The binder covers a patch of a SpoIIAA-like protein from Cytophagales where a helical stretch, flanked by loops and a strand, presents a mixture of hydrophobic and polar side chains.

Target sequence: MKKEFKRPNGKEIYVTITFEKANDLVYVDWNGFLTVDQVKAGSEELLKIIKEVKCNKVLVDNRKVSGPWQAANEWYQTDWNPRAAKEGLSDMAVIMSDNIFTQLSLQGFTKATKGAYTVAIFNSEPDARKWLKEQVAVAK

Starting antibody Fv: VH: QVQLQQSGAELVKPGASVKLSCKASGYDIEDLNIQWVKQRPGQGLEWIGEIIPGLRYTNYNQKFKGKATLTVDTSSSTAYMQLSSLTSEDSAVYYCANRDDFITYWGQGTTLTVSS VL: DVVMTQTPLSLPVSLGDQASISCRSSQSLVHGDGINYLHWYLQKPGQSPKLLIYKASNRASGVPDRFSGSGSGTDFTLKISRVEAEDLGVYFCSQLFQLPITFGGGTKLEIK

This is the structural model for those sequences.
């Protein structure tokens, strides 16, 4: 399953979400400058897919992200993270961007996510995927 | 306010390695984004790389990959930069600094002299 | 890499003169939020750099109002309305728009 979500202009994709059944993970590919509203909307679609496919592992690709989104971190902490953990999300790997604004946003995100599910940050996709494969699901 | 206290001047021989330290106070080092910058005499500033302890993440300027290694010891609130295979081109003042979306605070600098 | 070019390299002045320093970037530093991620630092003799102006035009805490920054996109200017002895040193512009962080070559403000 692969879903693409477009900016208001109807042409540019800001996030692609793919369930990799063979790898038992949901891959999230964010693109470009992201507004807080786009981060929230894309995260809601991610949560729908997690619930539908019942997957506990997410791989987030930030390599193509260029904008600051740390204003969403309070919403993640108080709203999205508790709901995602309840739906069974246990492990998230993030492939880091060279973009300074994404690094700052992720610093706040990791802090906001403590106690909800495990987040780990990587310089490379192979390392991120290896880490996710090694994680053991917590029984509910 | 964050304060960054760097280790003292170093005089080393070519081919050696050196480890420079940067001790943070006033803030939890886990909340910092530590930058390292090189300044040779009569030359500008060069960004070496960064360490983000809260993310367990390092990033290097391509020019310094293999030359510099950044680490942190959170229990002592100290960031480190190791420079390997030293040459005279490594003689410089090295700064650690903290940043948000701009560099907010700089350490006092450590002078490294590589002399045969 | 974003290349930062400062002019002049040396700026001799008399105390009380106006000073103007130019910084040009090889690409636009304006983000989608309309903010310019161009910053100015002053390094006084024997000291580390200190923040002077952030985001093109905002004075850092404690910086006198004789310092002003302007410009947008690729062209930026730092002005000192009346130079004082404590203003002498090397001025650097820097971009934190994308990594690697890059700096201008510096402008030495010195007495004629």
């Amino acid at each position: 399953m692969k879903k693409e979500f477009k900016r208001p202009n109807g042409k540019e994709i800001y996030v692609t979400i793919t369930f990799e059944k063979a790898n038992d993970l949901v891959y999230v590919d964010w693109n470009g400058f992201l507004t807080v509203d786009q981060v929230k909307a894309g995260s809601e679609e991610l949560l729908k897919i997690i619930k539908e496919v019942k997957c506990n592992k997410v791989l987030v690709d930030n390599r193509k992200v260029s904008g600051p989104w740390q204003a969403a971190n309070e919403w993640y902490q108080t709203d999205w993270n508790p709901r995602a953990a309840k739906e069974g999300l246990s492990d998230m790997a993030v492939i880091m961007s060279d973009n300074i604004f994404t690094q700052l946003s992720l610093q706040g995100f990791t802090k906001a996510t403590k106690g909800a599910y495990t987040v780990a940050i990587f310089n490379s996709e192979p390392d991120a995927r290896k880490w996710l494969k090694e994680q053991v699901a917590v029984a509910k | 306010q964050v304060q960054l206290q760097q280790s003292g001047a170093e005089l080393v021989k070519p081919g050696a390695s050196v480890k420079l330290s940067c001790k943070a106070s006033g803030y939890d080092i886990e909340d910092l984004n530590i930058q390292w910058v090189k300044q040779r005499p009569g030359q500008g500033l060069e960004w070496i790389g960064e360490i983000i302890p809260g993310l367990r993440y390092t990033n290097y300027n391509q020019k310094f990959k293999g030359k510099a290694t950044l680490t942190v010891d959170t229990s002592s609130s100290t960031a480190y930069m190791q420079l390997s295979s030293l040459t005279s081109e490594d003689s410089a003042v090295y700064y650690c600094a903290n940043r948000d979306d701009f560099i907010t605070y700089w350490g006092q600098g450590t002078t490294l002299t590589v002399s045969s | 890499d974003v290349v930062m070019t400062q002019t002049p390299l040396s700026l001799p002045v008399s105390l009380g003169d106006q000073a103007s320093i130019s910084c040009r970037s090889s690409q636009s530093l304006v983000h989608g939020d309309g903010i310019n991620y161009l910053h100015w630092y002053l390094q006084k003799p024997g000291q580390s750099p200190k923040l002077l102006i952030y985001k093109a035009s905002n004075r850092a805490s404690g910086v006198p109002d004789r310092f002003s920054g302007s410009g947008s996109g690729t062209d930026f200017t730092l002005k000192i309305s009346r130079v004082e002895a404590e203003d002498l040193g090397v001025y650097f512009c820097s971009q934190l728009f994308q990594l690697p962080i890059t700096f201008g070559g510096g402008t030495k403000l010195e007495i004629k």

Binder residues are marked HC for the heavy chain or LC for the light chain, and unmarked residues belong to the target. Numbering runs sequentially along each chain, without an antibody scheme. All structures and binding outcomes here are computer predictions, not measurements.

Q: In the starting design, HC Leu55 lies against Leu106, Gln107, Thr110 and Ile121. HC Arg99 touches Ile100 and hydrogen-bonds to Gln103, while LC Tyr37 meets Phe101. What does HC L55G/R99Y with LC Y37V do?

A: Predicted binding is reduced, and the starting design remains the current lead. No reliable complex emerges. Glycine removes a well-surrounded side chain, a plausible cost, but the other mutations may also contribute.

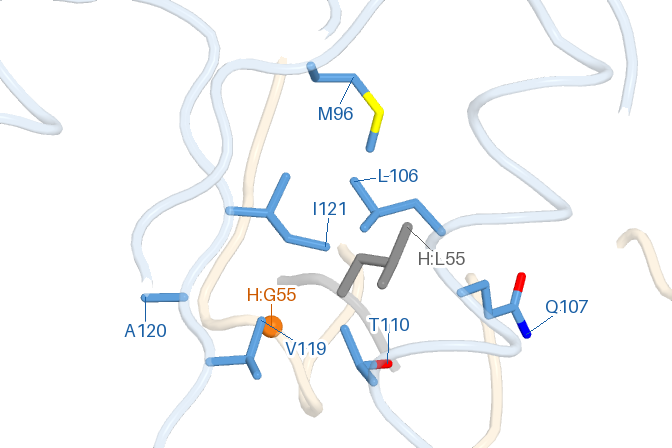
HC L55G near Leu106, Gln107, Thr110 and Ile121, with the old side chain gray, the new residue orange and target residues blue. These views use one predicted model apiece and draw its polar contacts as dashes; a bond that most other predictions lack is treated as absent in the text.

Q: HC Leu32 makes a backbone hydrogen bond to Gln107, and HC Glu50 hydrogen-bonds to Gln103. How does HC L32N/E50P fare?

A: It ranks lower and is dropped. Its placement is uncertain, but proline cannot reproduce glutamate's side-chain bond and may distort the start of CDR-H2.

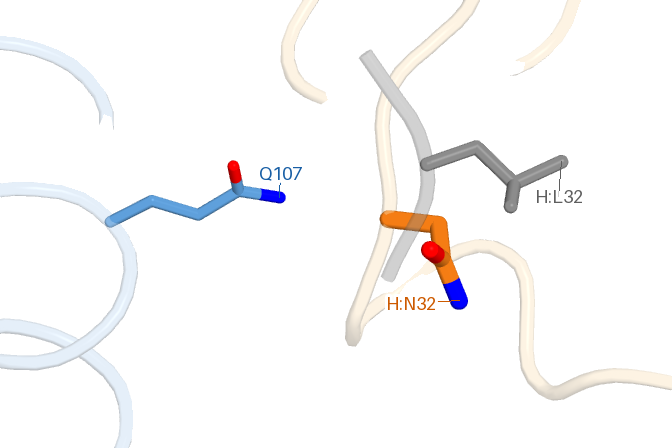
HC L32N beside Gln107.

Q: HC Leu55 sits between the helix and Ile121, LC Tyr37 meets Phe101, LC Leu96 meets Ile100, and LC Phe97 grazes Asn99, Ile100 and Phe101. What follows from HC L55I with LC Y37L/L96Y/F97N?

A: Predicted binding falls, so the lead stays. The new contacts are unresolved. Reshaping three side chains around Ile100 and Phe101 may spoil the fit to that hydrophobic pair.

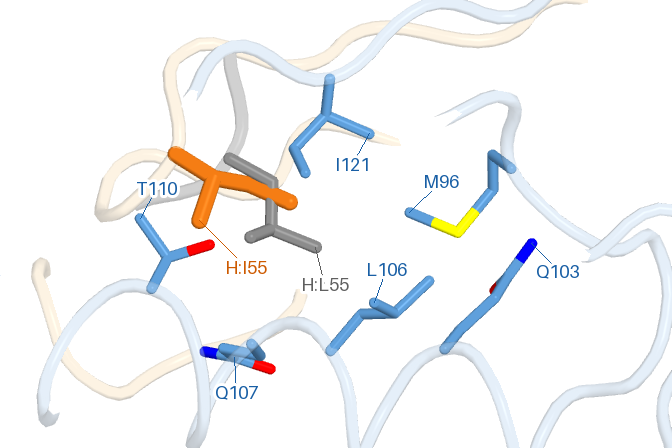
HC L55I among Leu106, Gln107, Thr110 and Ile121.

Q: HC Glu50 bonds to Gln103, HC Ile52 rests on Gln103 and Gln107, HC Leu55 spans helix and strand, and HC Thr58 brushes Asn123. What about HC E50S/I52T/L55S/T58K?

A: This variant ranks lower and is set aside, with no dependable binding geometry. Smaller, polar residues at HC positions 52 and 55 probably cover the helix less well.

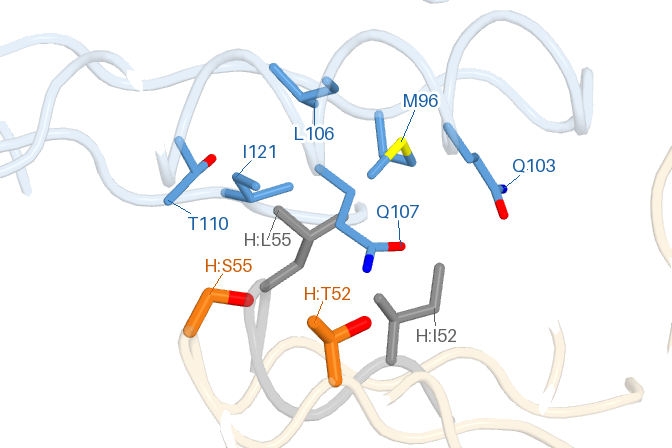
HC I52T/L55S near Gln103, Gln107, Thr110 and Ile121.

Q: HC Ile52 contacts Gln103 and Gln107. What happens with HC I52Y alone?

A: Predicted binding improves, making this the current lead. Tyrosine keeps both partners while its surroundings shift. HC Arg99 gains contact with Leu104 and a hydrogen bond to the Ile100 backbone, and HC Asp101 bonds to Gln70. HC Glu50 and HC Arg99 lose their bonds to Gln103, and HC Tyr57 leaves Asn123. The ring may help by reseating the neighboring loops.

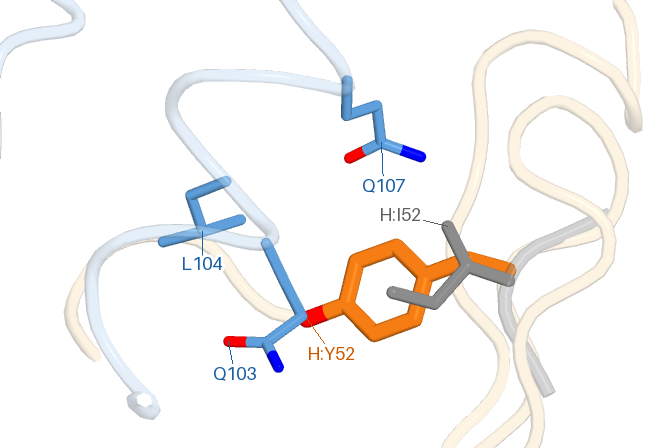
HC I52Y with Gln103, Leu104 and Gln107.

Q: HC Tyr52 now covers Gln103 and Gln107. LC His31 touches Phe33 and Phe101 and bonds to the Ser66 backbone, while HC Gly54 and LC Lys55 have no lasting target partner. How does HC Y52L/G54Q with LC H31F/K55I compare?

A: It ranks higher, and all four mutations carry forward. HC Gln54 reaches Lys111, LC Phe31 lies against Phe33, HC Leu52 only skims the two glutamines, and LC Ile55 stays out of contact. HC Glu50 regains its Gln103 bond, HC Leu55 meets Thr110, and HC Tyr57 trades Gln103 for Asn123. HC Asp31 loses its backbone bond to Gln107 and its packing against Lys111. Wider coverage of the helix may explain the gain, though no single mutation can claim it.

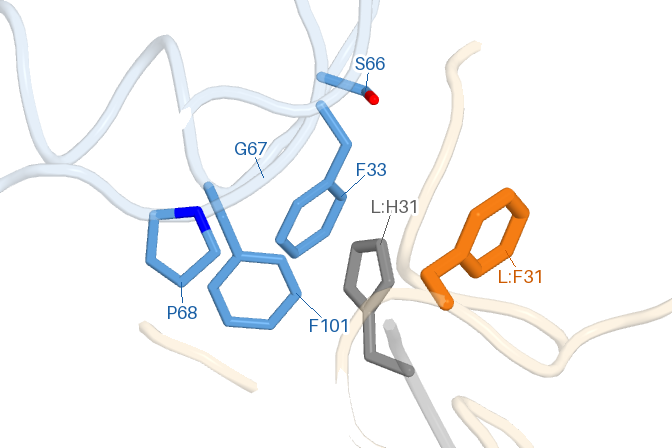
LC H31F near Phe33, Ser66 and Phe101.

Q: HC Asp101, in CDR-H3, rests against Phe101. What is the effect of HC D101Y?

A: Predicted binding is reduced, and aspartate stays. Tyrosine touches both Phe101 and Leu104, so the contacts do not explain the loss. The loop may prefer aspartate's small size or charge.

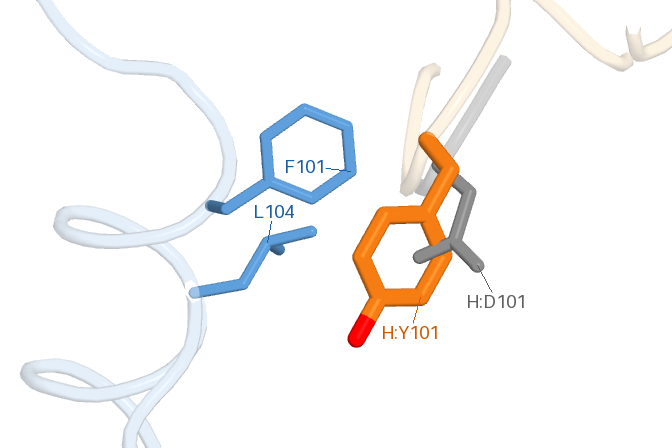
HC D101Y beside Phe101 and Leu104.

Q: HC Thr58 makes a backbone hydrogen bond to Asn123, and HC Phe102 has no regular target contact. Where does HC T58R/F102L rank?

A: Higher, and it becomes the current lead. HC Arg58 keeps the backbone bond, HC Leu102 remains off the target, and LC Gln98 gains a hydrogen bond to Asn99. The benefit may be indirect, through loop positioning, and could come from either mutation.

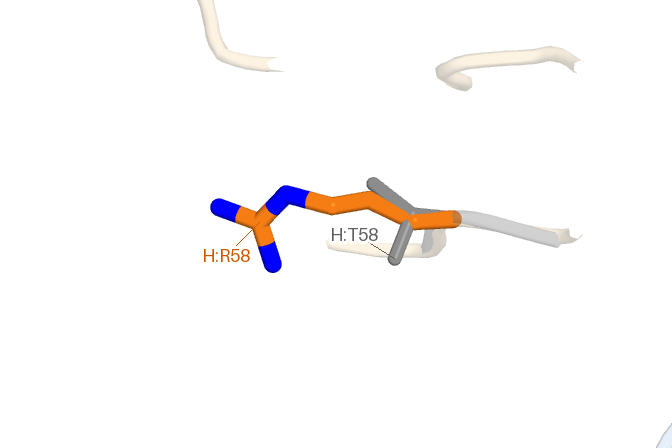
HC T58R, with no target residue near enough to draw.

Q: HC Asn33 bonds to Gln107, HC Gln54 bonds to Thr110 and touches Lys111, and HC Asp100 grazes Ile100 and Leu104. LC Phe97 contacts Gly67, Asn99 and Phe101, with backbone bonds to Asn99 and Ile100. What comes of HC N33E/Q54R/D100E with LC F97L?

A: Predicted binding is sharply reduced, and the lead is retained. Without a trustworthy complex, the reasons are tentative: arginine may be repelled by Lys111, and leucine may fill the phenyl ring's space poorly.

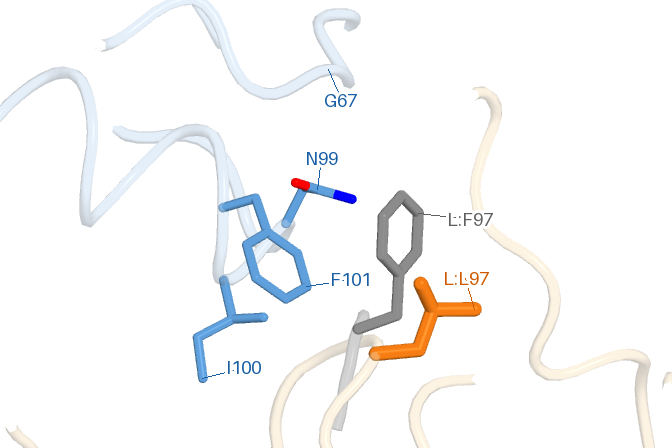
LC F97L with Gly67, Asn99, Ile100 and Phe101.

Q: LC Gly32, in CDR-L1, just reaches Phe33. What does LC G32L do?

A: Predicted binding is essentially unchanged, and glycine is kept. Leucine does settle against Phe33, but this extra contact may be too peripheral to matter, or offset by the loss of glycine's backbone freedom.

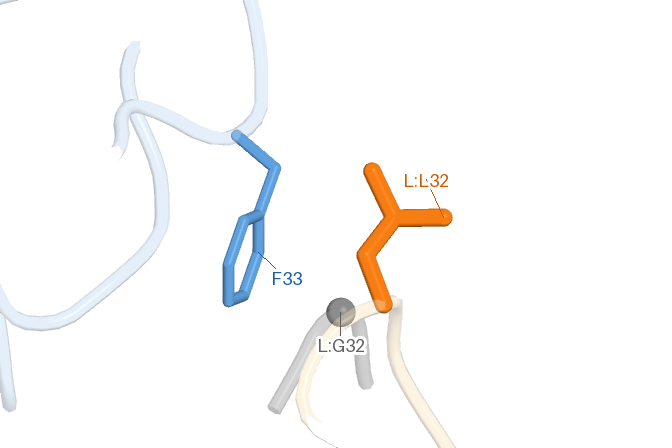
LC G32L next to Phe33.

Q: HC Leu52 lightly touches Gln103, and LC Phe31 brushes Phe33. LC Phe97 fits against Gly67, Asn99 and Phe101 while making its backbone bonds. How does HC L52V with LC F31V/F97Y fare?

A: It ranks far lower and is discarded. HC Val52 meets Gln107 and LC Val31 meets Phe33. LC Tyr97 retains the backbone bonds and Phe101 but no longer nestles against Gly67 or Asn99. HC Gln54 also loses Thr110 and Lys111, and HC Asn59 loses a bond to Asp98. The added hydroxyl or the shorter valines may shift the whole binder.

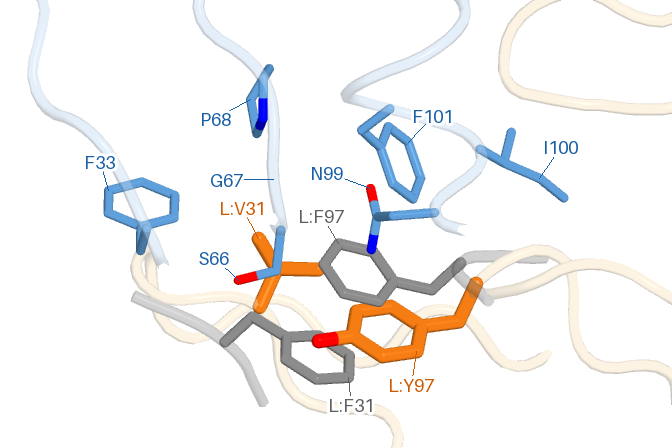
LC F31V/F97Y near Phe33, Gly67, Asn99 and Phe101.

Q: HC Tyr57 lies across Met96, Ile121 and Asn123, and LC Tyr37 contacts Phe101. What happens with HC Y57I and LC Y37W?

A: Predicted binding drops steeply, leaving the lead in place. The variant cannot be positioned with confidence. Isoleucine probably cannot span the surface that tyrosine covers, and tryptophan may crowd Phe101.

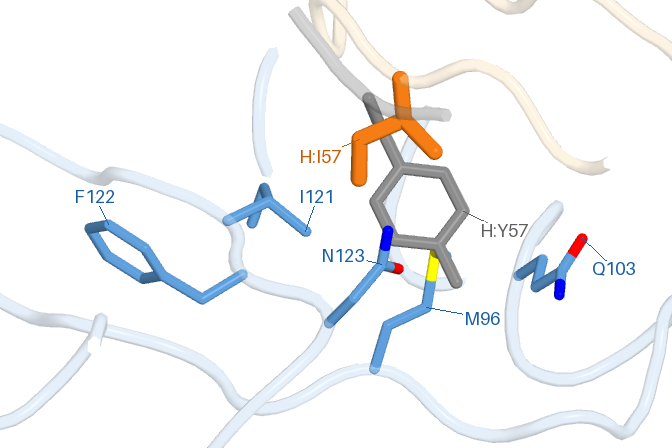
HC Y57I facing Met96, Ile121 and Asn123.

Q: HC Asp101 touches Phe101, and LC Asp33 touches Phe33. How does HC D101L with LC D33S compare?

A: The pair ranks lower and is not kept. HC Leu101 contacts Phe101 and Leu104, LC Ser33 falls out of contact, and LC Gln98 loses its Asn99 bond. Those losses may be responsible. As with tyrosine earlier, reaching Leu104 from HC position 101 brings no evident reward.

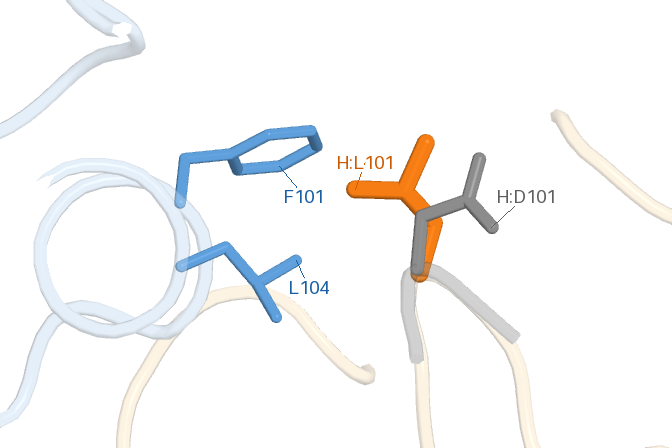
HC D101L with Phe101 and Leu104.

Q: HC Gln54 bonds to Thr110 and touches Lys111, HC Asp100 skims Ile100 and Leu104, and LC Tyr37 meets Phe101. What follows from HC Q54Y/D100E with LC Y37H?

A: Predicted binding is improved, giving a new current lead. HC Tyr54 lies against Thr110 and Lys111, HC Glu100 remains marginal, and LC His37 keeps Phe101, while HC Asn59 loses its Asp98 bond. A ring along the nonpolar parts of threonine and lysine may outweigh the lost hydrogen bonds, although this round does not isolate it.

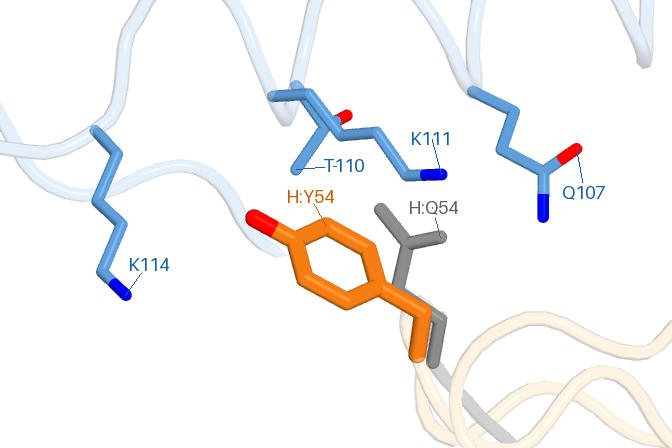
HC Q54Y near Gln107, Thr110, Lys111 and Lys114.

Q: HC Glu30 has no stable target partner, LC Asp33 grazes Phe33, and LC His37 meets Phe101. LC Phe97 touches Asn99 and Phe101, with backbone bonds to Asn99 and Ile100. What about HC E30A with LC D33L/H37Y/F97L?

A: It ranks much lower, so the lead holds. HC Ala30 and LC Leu33 make no lasting contact, LC Tyr37 meets Phe101, and LC Phe31 gains Ser66. LC Leu97 keeps Phe101 and the Ile100 bond but loses Asn99. LC Gln98 stops packing against Asn99, and HC Glu50 loses its Gln103 bond. A looser fit around Asn99 is a likely contributor.

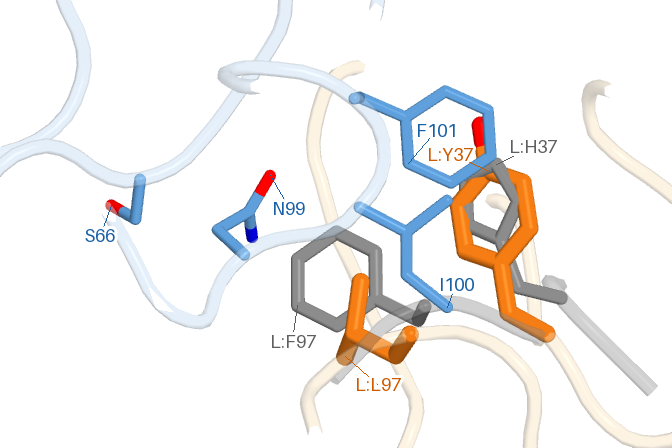
LC H37Y/F97L with Ser66, Asn99, Ile100 and Phe101.

Q: HC Tyr57 covers Met96, Ile121 and Asn123. LC Gly32 brushes Phe33, and LC Leu96 skims Ile100 and Phe101. What does HC Y57S with LC G32V/L96Y do?

A: Predicted binding is greatly reduced, and the mutations are dropped. No reliable structure results, but serine probably leaves the strand uncovered, and tyrosine may be too large at LC position 96.

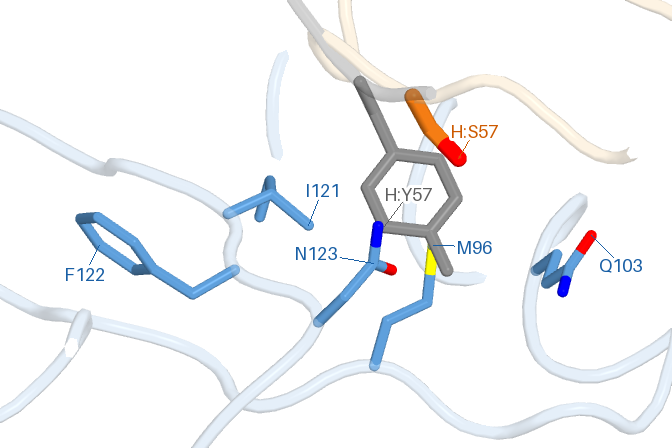
HC Y57S beside Met96, Ile121 and Asn123.

Q: HC Leu55 contacts Gln107, Thr110 and Ile121, and HC Asp101 meets Phe101. LC Leu96 grazes Ile100 and Phe101, while LC Leu99 touches Asp98 and Ile100 and shares a backbone bond with Asp98. Where does HC L55Y/D101P with LC L96Q/L99N rank?

A: Far below the current lead, which stays. The contacts cannot be established. Polar amides may weaken the hydrophobic cover over Ile100, tyrosine may overfill its site, and proline may bend CDR-H3.

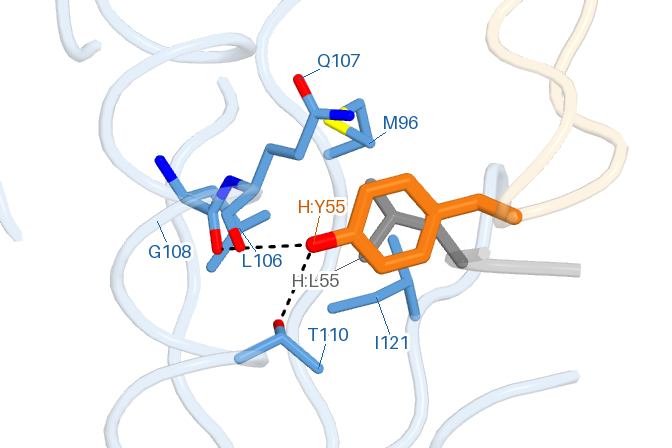
HC L55Y among Leu106, Gln107, Thr110 and Ile121.

The best design carries HC I52L/G54Y/T58R/D100E/F102L and LC H31F/Y37H/K55I, and its predicted binding is greatly improved over the start.

Final sequence: VH: QVQLQQSGAELVKPGASVKLSCKASGYDIEDLNIQWVKQRPGQGLEWIGEILPYLRYRNYNQKFKGKATLTVDTSSSTAYMQLSSLTSEDSAVYYCANREDLITYWGQGTTLTVSS VL: DVVMTQTPLSLPVSLGDQASISCRSSQSLVFGDGINHLHWYLQKPGQSPKLLIYIASNRASGVPDRFSGSGSGTDFTLKISRVEAEDLGVYFCSQLFQLPITFGGGTKLEIK

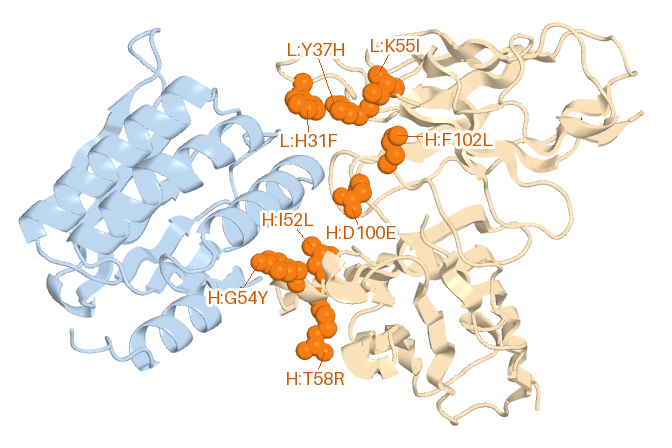
The final complex, with the target pale blue, the binder pale orange and side chains that differ from the start as orange spheres.

The predictions favor a binder that encloses Ile100 and Phe101 and hydrogen-bonds to the loop just before them. HC Arg99, LC Leu99 and LC Ile101 surround Ile100. The rings of LC Phe31, LC His37 and LC Phe97 meet Phe101, with LC Phe31 also covering Phe33, Gly67 and Pro68. LC Phe97, LC Gln98 and LC Leu99 supply hydrogen bonds to the stretch from Asp98 to Ile100, largely through their backbones.

Along the helix, the favored design offers polar partners: HC Glu50 and HC Arg99 for Gln103, HC Asn33 for Gln107, and HC Asp31 for a salt bridge to Lys111. CDR-H2 adds broad packing, with tyrosine at HC position 54 over Thr110 and Lys111, leucine at HC position 55 between helix and strand, and an aromatic ring at HC position 57 across Met96, Ile121 and Asn123.

The predictions argue against replacing HC Leu55, HC Tyr57, LC Leu96 or LC Phe97, although each is only tested alongside other mutations. They also favor the small, acidic HC Asp101 over a bulky hydrophobic residue. Extra hydrophobic contact, there or at LC position 32, does not by itself improve predicted binding.